# Interface substitutions in a minibinder against the toxin RelG

## The starting interface

The starting design was a 68-residue minibinder with four helices, modelled against the bacterial toxin RelG.

Target sequence: MTEKSYQIEFTKQAQKDIAKLTPKLKDKLKDILRHKISVAPETGKPLVGDLKGYYSVRLSFQDRIVYRIENGRCVVVIIRARSHYGE

Starting binder sequence: SPPRRLVAEIADAYLDGKLSHEEVIERLREAARRASPRQRREILRAVYRFWSRIKPESAFDVLRRILQ

Predicted starting complex, target first:
């Protein structure tokens, strides 16, 4: 069976957010992108409502990988949904 | 800040699939309604930042729905 691989694209904000991750989290992100998102992006948790068409995969307690699928590529955003927003 | 943490908790539950879109809007509405003017501004700013990072074209619409 031939597997299709999606090209991974990062927004400018995602590039900045990735630069702030620890080396361990960067490695984990790379593994998730390579082994899950790029080969089977539809296996992420689908978001609903206003974010329909987007998917989420947890990176850490604080961080999530959010992405959409577009013309054979995934446009990726890193979201810190917990903790230090504000403090 | 408590307003920013509240928004972050709601957003996290949304991304986890624990809250529907309408439940998110209603919780944010209630939080904004009960907040002081300063806390309300903090809530709206946190909401705007969250949506602007994912789907910026929806950010103002979400704010409008929270304020209705």
């Amino acid at each position: 069976m031939t597997e299709k691989s999606y090209q991974i694209e990062f927004t400018k904000q995602a590039q900045k957010d990735i630069a702030k991750l620890t080396p361990k989290l960067k490695d984990k992100l790379k593994d998730i992108l390579r082994h899950k998102i790029s080969v089977a992006p539809e296996t992420g948790k689908p978001l609903v409502g206003d974010l329909k068409g987007y998917y989420s995969v947890r990176l850490s307690f604080q961080d999530r990988i959010v992405y959409r699928i577009e013309n054979g590529r995934c446009v990726v955003v890193i979201i810190r949904a917990r903790s230090h927003y504000g403090e | 800040s408590p307003p920013r943490r509240l928004v972050a908790e709601i957003a996290d539950a949304y991304l986890d699939g624990k809250l529907s879109h309408e439940e998110v809007i209603e919780r944010l509405r209630e939080a904004a309604r009960r907040a002081s003017p300063r806390q309300r501004r903090e809530i709206l700013r946190a909401v705007y930042r969250f949506w602007s990072r994912i789907k910026p074209e929806s950010a103002f619409d979400v704010l409008r729905r929270i304020l209705q």

On binder helix 1, Asp12 and Asp16 formed salt bridges with a basic target patch made of Arg58, Arg64 and Arg82, while Tyr14 and Leu15 lay against target Leu51 and Leu47, respectively. On helix 3, Arg53 paired with target Asp17, and Ile54 sat among target Leu51, Tyr54, Val66 and Ile79. Binder His21, Trp51, Lys55 and Ser58 gathered around Asp50 in a target loop.

All structures and outcomes were computed by comparing predicted interfaces, and none was measured. Each step made one or two substitutions in the binder that was then the running best.

## The Asp50 loop and the flanking charges

In step 1, with Tyr14 to Leu and Arg53 to Leu in place, the binder was predicted to fall far short of the starting design. Leucine could supply neither the tyrosine's hydrogen bond to the backbone of target Val48 nor the arginine's salt bridge to target Asp17. No reliable pose emerged, and the two effects could not be separated.

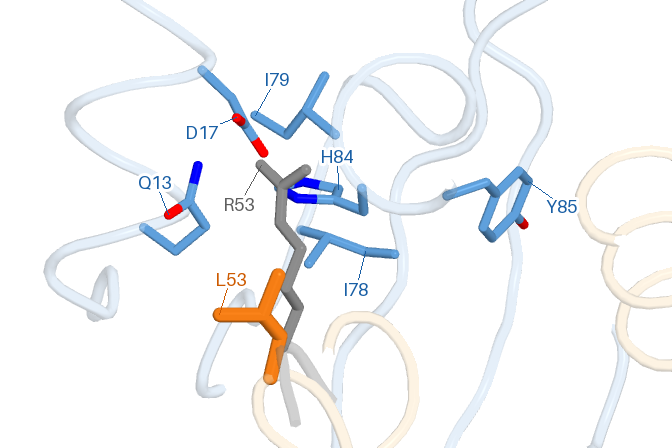
Arg53 to Leu near target Gln13 and Asp17, with the old side chain in gray, the new one in orange and target residues in blue. The close-ups each come from a single predicted structure, whose polar contacts are dashed; the discussion ignores those that don't recur across predictions.

Step 2, His21 to Gln in helix 2, was likely an improvement and was carried forward. Histidine had rested against target Gly49 and Asp50. Glutamine kept those contacts and added hydrogen bonds to the backbone and side chain of Asp50, suggesting that its flexible amide suited this polar loop. On binder helix 4, Arg65 gained a salt bridge to the same aspartate, although Asp61 now brought a like charge near it.

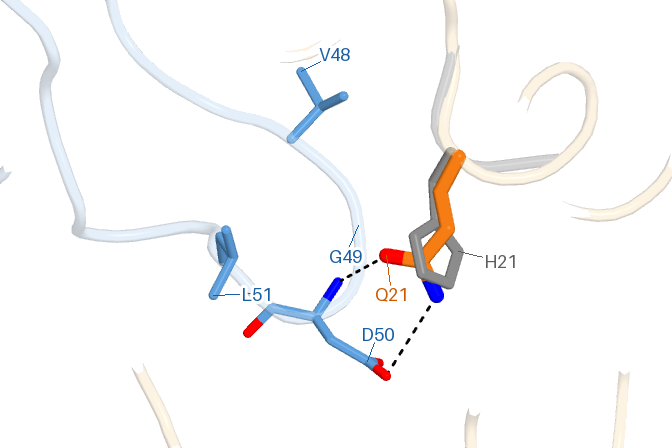
His21 to Gln beside target Gly49 and Asp50.

When it came to Tyr14 to Glu and Lys55 to Tyr in step 3, predicted binding became far worse. Both original residues had touched target Leu51 and hydrogen-bonded to the backbone of its loop, Lys55 doing so from just after helix 3. The variant could not be placed with confidence, perhaps because its hold on that loop was disturbed.

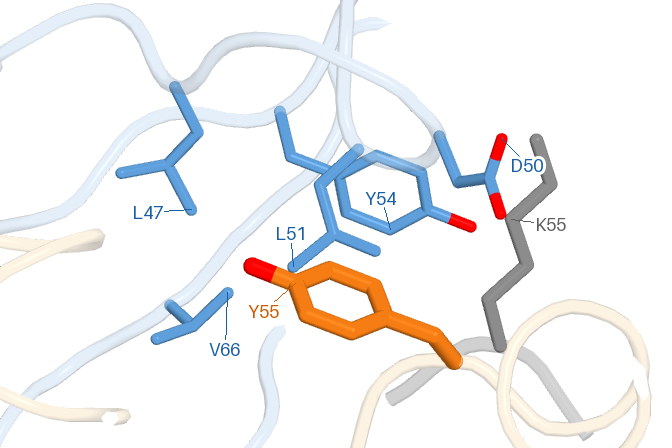
Lys55 to Tyr, overlaid on the earlier pose, near target Asp50, Leu51 and Tyr54.

Step 4 indicated that Asp16 to Glu with Arg65 to Asn would probably compromise binding severely. Asp16 had paired with target Arg58 and Arg64, and Arg65 with target Asp50. One substitution lengthened an acidic side chain and the other removed a positive charge, but without a dependable pose neither could be singled out.

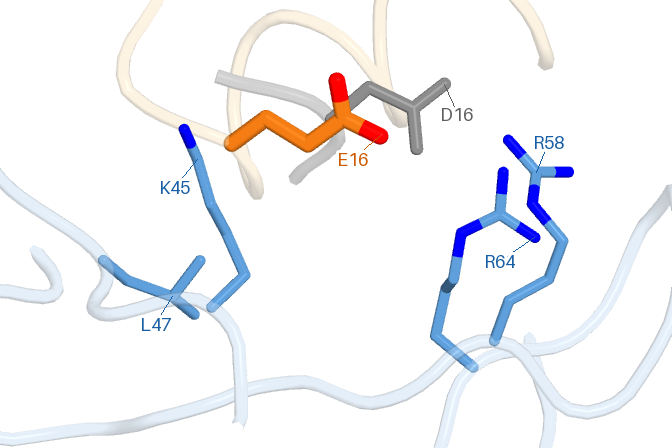
Asp16 to Glu near target Arg58 and Arg64.

With Arg53 to Met and Lys55 to Arg in step 5, the modelled binder appeared to underperform the running best by a wide margin. Its placement was uncertain. Methionine lacked the charge to pair with target Asp17, and arginine's broader tip may have fitted poorly where lysine had met the backbone of target Asp50.

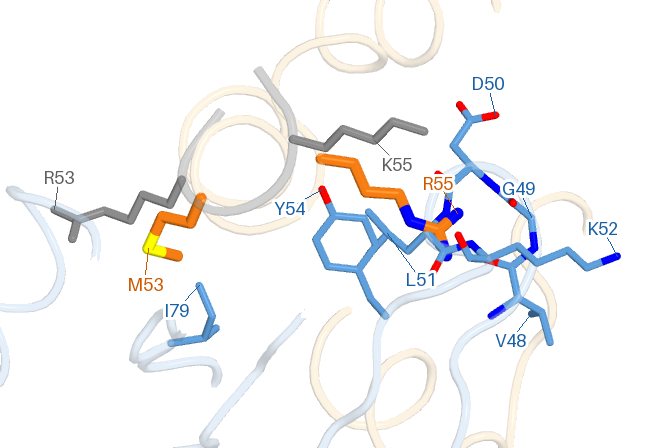
Arg53 to Met and Lys55 to Arg, overlaid on the earlier pose, with target Asp50, Leu51, Tyr54 and Ile79.

## The hydrophobic patch and its rim

Step 6, Arg4 to Tyr with Ser58 to Phe, was likely a major setback. In helix 1, position 4 exchanged a glancing contact with target Glu87 for packing against Ser83. In helix 4, serine had touched only target Asp50, whereas phenylalanine also reached Leu51 and Tyr54. Binder Lys55 lost its hydrogen bond and its contact with target Leu51, and Ile54 parted from target Val66. The ring may have crowded these neighbours, though its effect was not isolated.

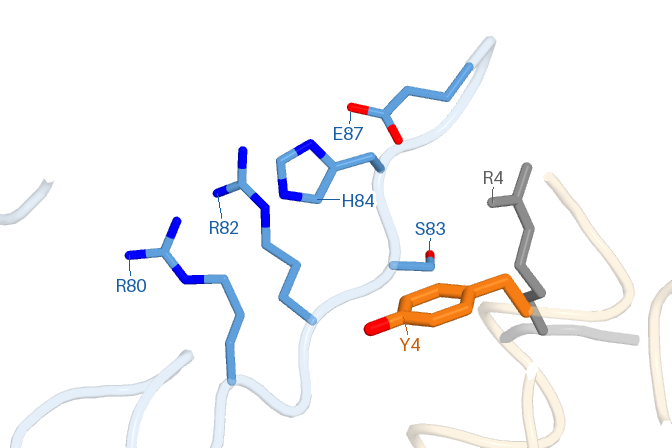
Arg4 to Tyr near target Ser83 and Glu87.

For Leu15 to Gly and Phe50 to Met in step 7, computed binding fell sharply. Leu15 had packed against target Leu47, Arg64 and Ile79, and Phe50 had met that same isoleucine from helix 3. Removing one side chain and making the other more flexible plausibly left this largely nonpolar surface poorly covered, and no trustworthy pose was found.

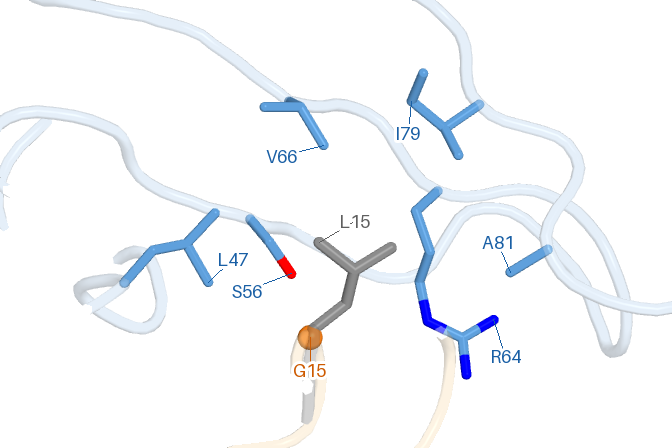
Leu15 to Gly, overlaid on the earlier pose, near target Leu47, Arg64 and Ile79.

Step 8 showed that Ala32 to Val with Asp61 to Ser would probably improve binding, and both joined the running best. Position 32 in helix 2 made no lasting target contact before or after. Serine removed the negative charge near target Asp50, and relief of that repulsion may have outweighed the loss of binder Arg65's salt bridge. A contribution from valine within the binder remained possible.

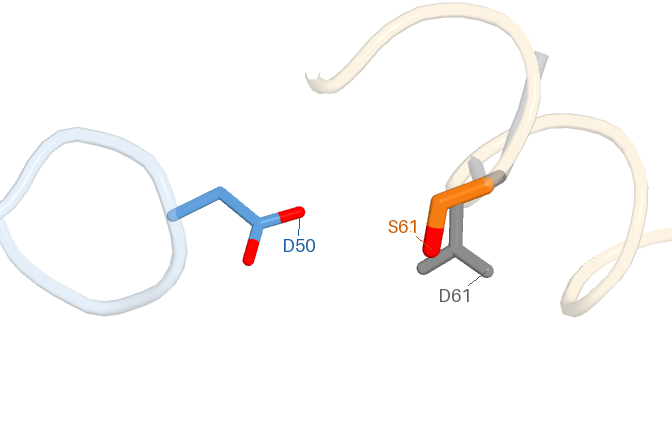
Asp61 to Ser near target Asp50.

Carrying Leu15 to His and Asp16 to His in step 9, the binder was predicted to trail far behind the running best. Its position on the target was unresolved. A polar ring was presumably a poor replacement for leucine against target Leu47, Val66 and Ile79, and histidine offered no negative charge to target Arg58 and Arg64.

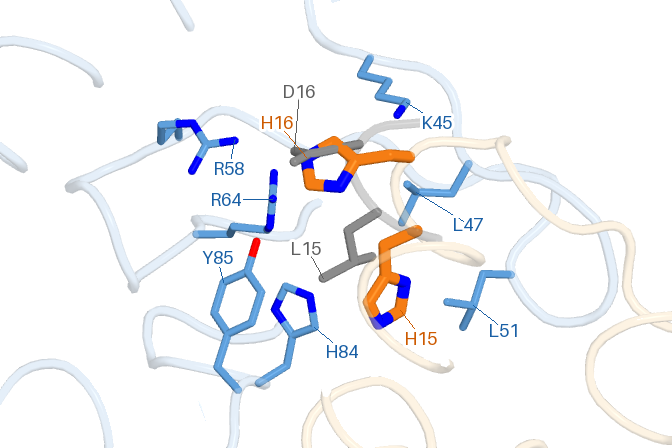
Leu15 to His and Asp16 to His near target Leu47, Arg58 and Arg64.

Step 10, Tyr14 to Val alone, was likely a large setback. Valine only grazed target Leu47 and Leu51 and could not reproduce the hydrogen bond to the Val48 backbone. Despite new contacts elsewhere, binder Asp12 lost its salt bridge to target Arg64, and Leu15 no longer reached target Ile79. Tyrosine's reach and hydroxyl group therefore seemed to help seat helix 1.

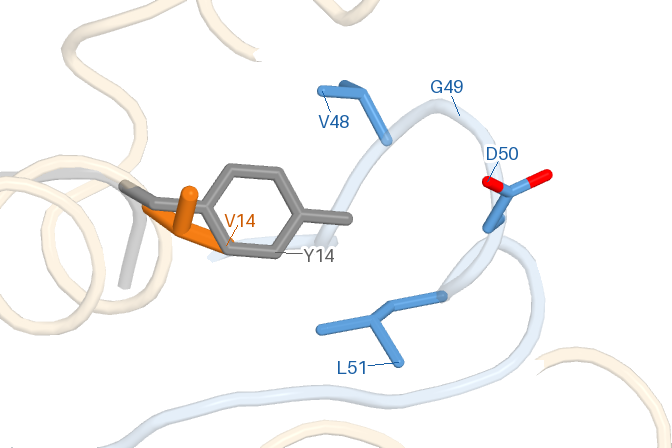
Tyr14 to Val beside target Val48 and Leu51.

As for Asp12 to Glu and Lys55 to Leu in step 11, expected binding became much worse, with no credible pose. The longer acid may have misaligned the salt bridges to target Arg64 and Arg82, while leucine had no side-chain donor for the backbone of target Asp50. Either could have been responsible.

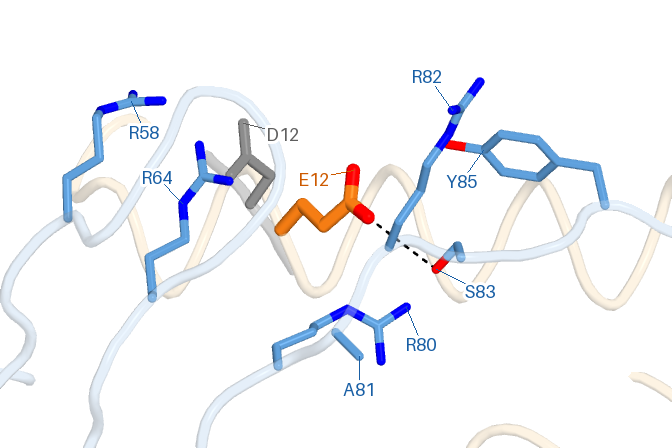
Asp12 to Glu near target Arg64, Ala81 and Arg82.

Step 12 suggested that Ile54 to Phe would probably compromise binding. The ring kept contact with target Leu51, Tyr54 and Val66, but reached Val77 and Ile78 in place of Ile79. Some backbone hydrogen bonding was gained, yet binder Leu15 lost its backbone bond to target Ser56 and its packing against Ile79. The extra bulk apparently shifted the surrounding fit.

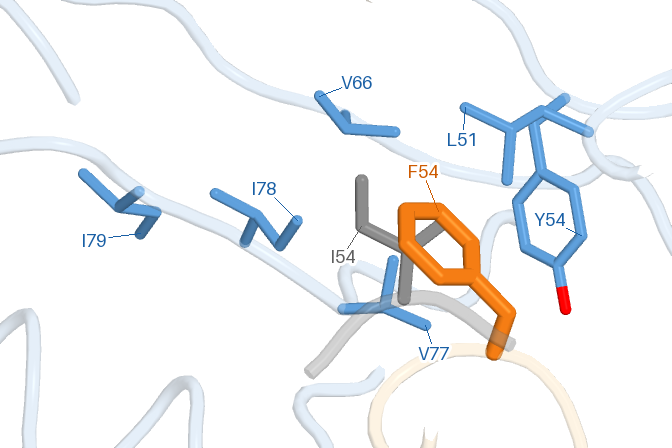
Ile54 to Phe among target Leu51, Tyr54, Val66 and Ile79.

## Helices 1 and 3 and their target partners

With Arg53 to Leu alone in step 13, the modelled binder appeared to perform far below the running best. Leucine still touched target Gln13 and added His84, but the salt bridge to Asp17 disappeared. Binder Ala8 and Ala11 met target Tyr85, while Leu15 and Phe50 both left target Ile79. The new packing seemed unable to replace the charge pair and the arrangement it supported.

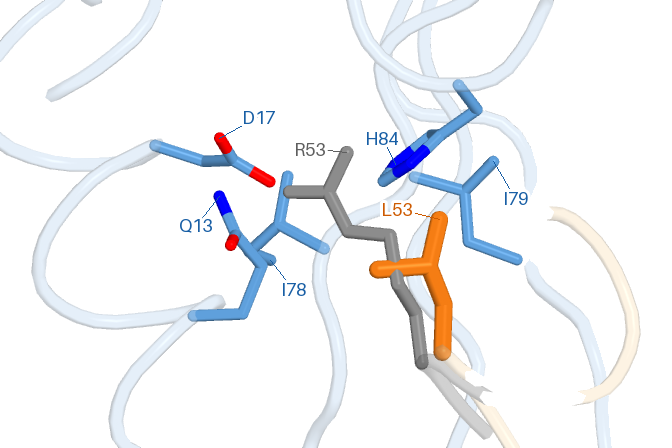
Arg53 to Leu near target Gln13, Asp17 and His84.

Step 14, Ala8 to Gly with Val47 to Ala, was likely an improvement, and both substitutions were kept. Before and after, position 8 in helix 1 only brushed target Ala81 and Arg82, and position 47 in helix 3 had no persistent target partner. The contacts did not explain the gain.

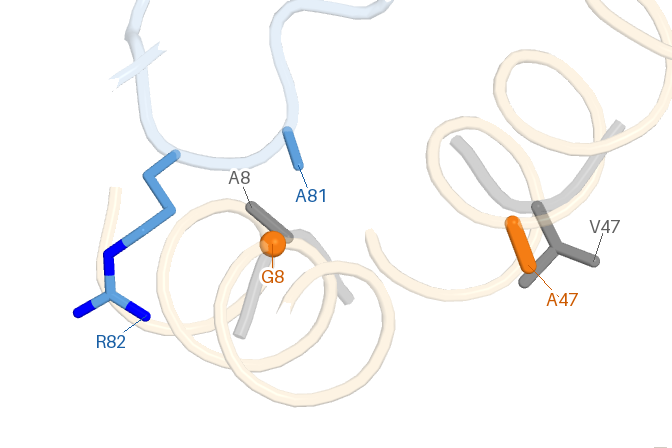
Ala8 to Gly and Val47 to Ala, with target Ala81 and Arg82.

When it came to Phe50 to Leu in step 15, predicted binding got worse. Leucine scarcely reached target Ile79, on which the ring had rested. Binder Tyr14 also moved its hydrogen bond from target Val48 to Asp50, and Leu15 lost contact with target Leu47, suggesting that the smaller side chain unsettled packing across the interface.

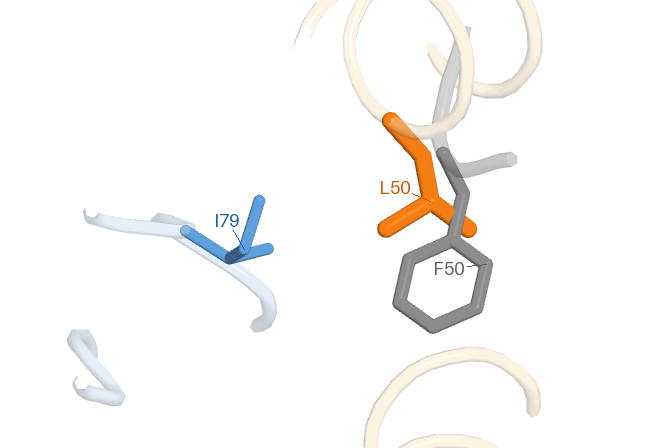
Phe50 to Leu beside target Ile79.

Step 16 indicated that Asp16 to Tyr with Lys55 to Tyr would probably impair binding greatly. Bulky neutral rings replaced the acid that paired with target Arg58 and Arg64 and the amine that bonded to the backbone of target Asp50. Both lost polar contacts and crowding were plausible causes, but the pose was too uncertain to tell.

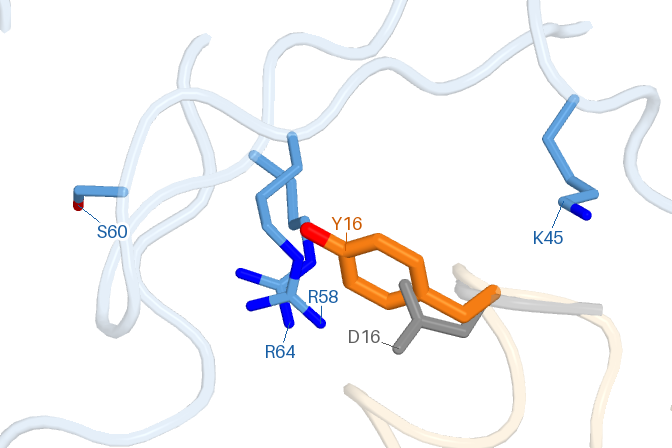
Asp16 to Tyr, overlaid on the earlier pose, near target Arg58 and Arg64.

With Asp12 to His and Phe50 to Leu in step 17, the binder was predicted to lag far behind the running best and lacked a reliable pose. Leucine alone had done less harm. The further decline therefore pointed to histidine, which could not reproduce the aspartate's salt bridges to target Arg64 and Arg82.

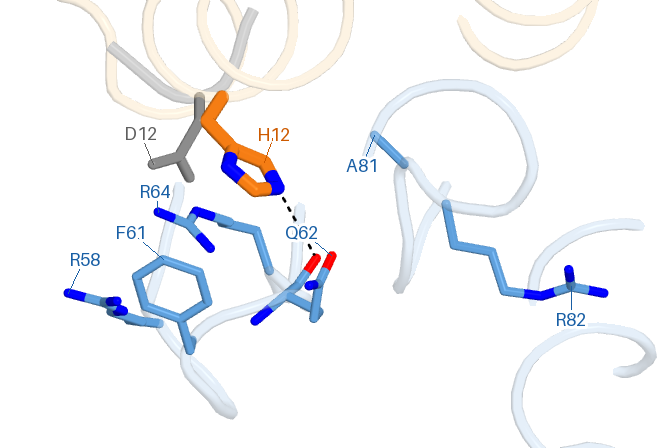
Asp12 to His near target Arg64 and Arg82.

Step 18, Arg53 to Tyr, was likely a severe setback. Tyrosine lay against target Gln13 and Arg80 but gave up the salt bridge to Asp17. As with leucine at this position, binder Leu15 and Phe50 lost target Ile79. Two different neutral side chains thus gave similar results, which argued for the importance of the positive charge.

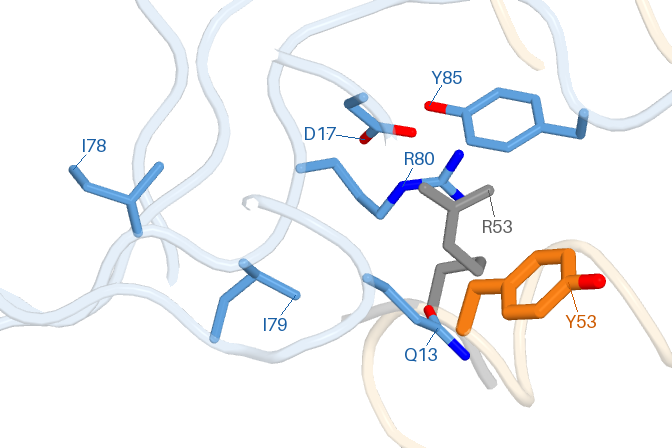
Arg53 to Tyr near target Gln13, Asp17 and Arg80.

For Asp16 to Asn in step 19, computed binding became far worse, and the binder could not be confidently positioned. Asparagine kept nearly the same size and shape but lacked the charge that had paired with target Arg58 and Arg64. This implied that a polar group alone was not enough there.

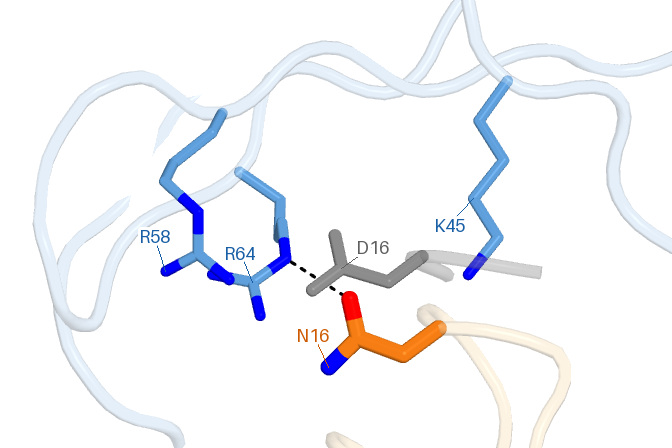
Asp16 to Asn near target Lys45, Arg58 and Arg64.

## The resulting interface

The best design overall came from step 14 and was predicted to bind far better than the start, with a confidently modelled interface. It carried Ala8 to Gly, His21 to Gln, Ala32 to Val, Val47 to Ala and Asp61 to Ser.

Final binder sequence: SPPRRLVGEIADAYLDGKLSQEEVIERLREAVRRASPRQRREILRAAYRFWSRIKPESAFSVLRRILQ

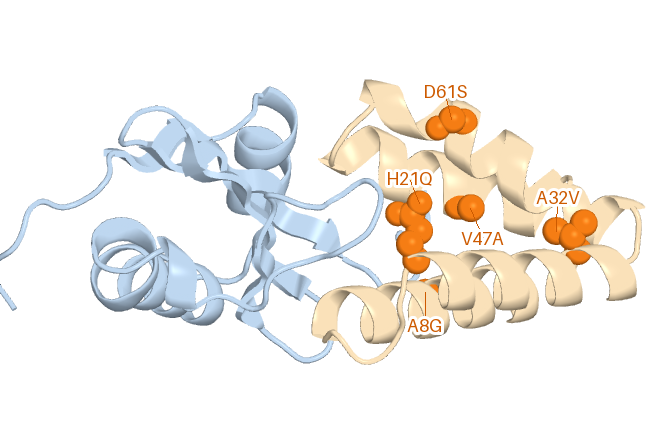
The final complex, with the target in pale blue, the binder in pale orange and side chains that differ from the start as orange spheres.

The predictions favored complementary charges around a closely fitted hydrophobic centre. Binder Asp12 and Asp16 faced the target's arginines, and Arg53 paired with target Asp17. Binder Leu15, Phe50 and Ile54 covered the nonpolar surface around target Ile79, with phenylalanine preferred to leucine at position 50 and isoleucine to phenylalanine at 54. Along the target loop from Val48 to Leu51, the favored side chains combined packing with hydrogen bonding, as binder Tyr14, Gln21 and Lys55 did. The evidence for Asp12, Leu15 and Lys55 was less direct, because they were changed only in pairs.

The predictions disfavored neutralizing binder position 16 or 53 and shortening the side chain at 14. More tentatively, they also argued against a bulky ring at 58 and an acid at 61, next to target Asp50.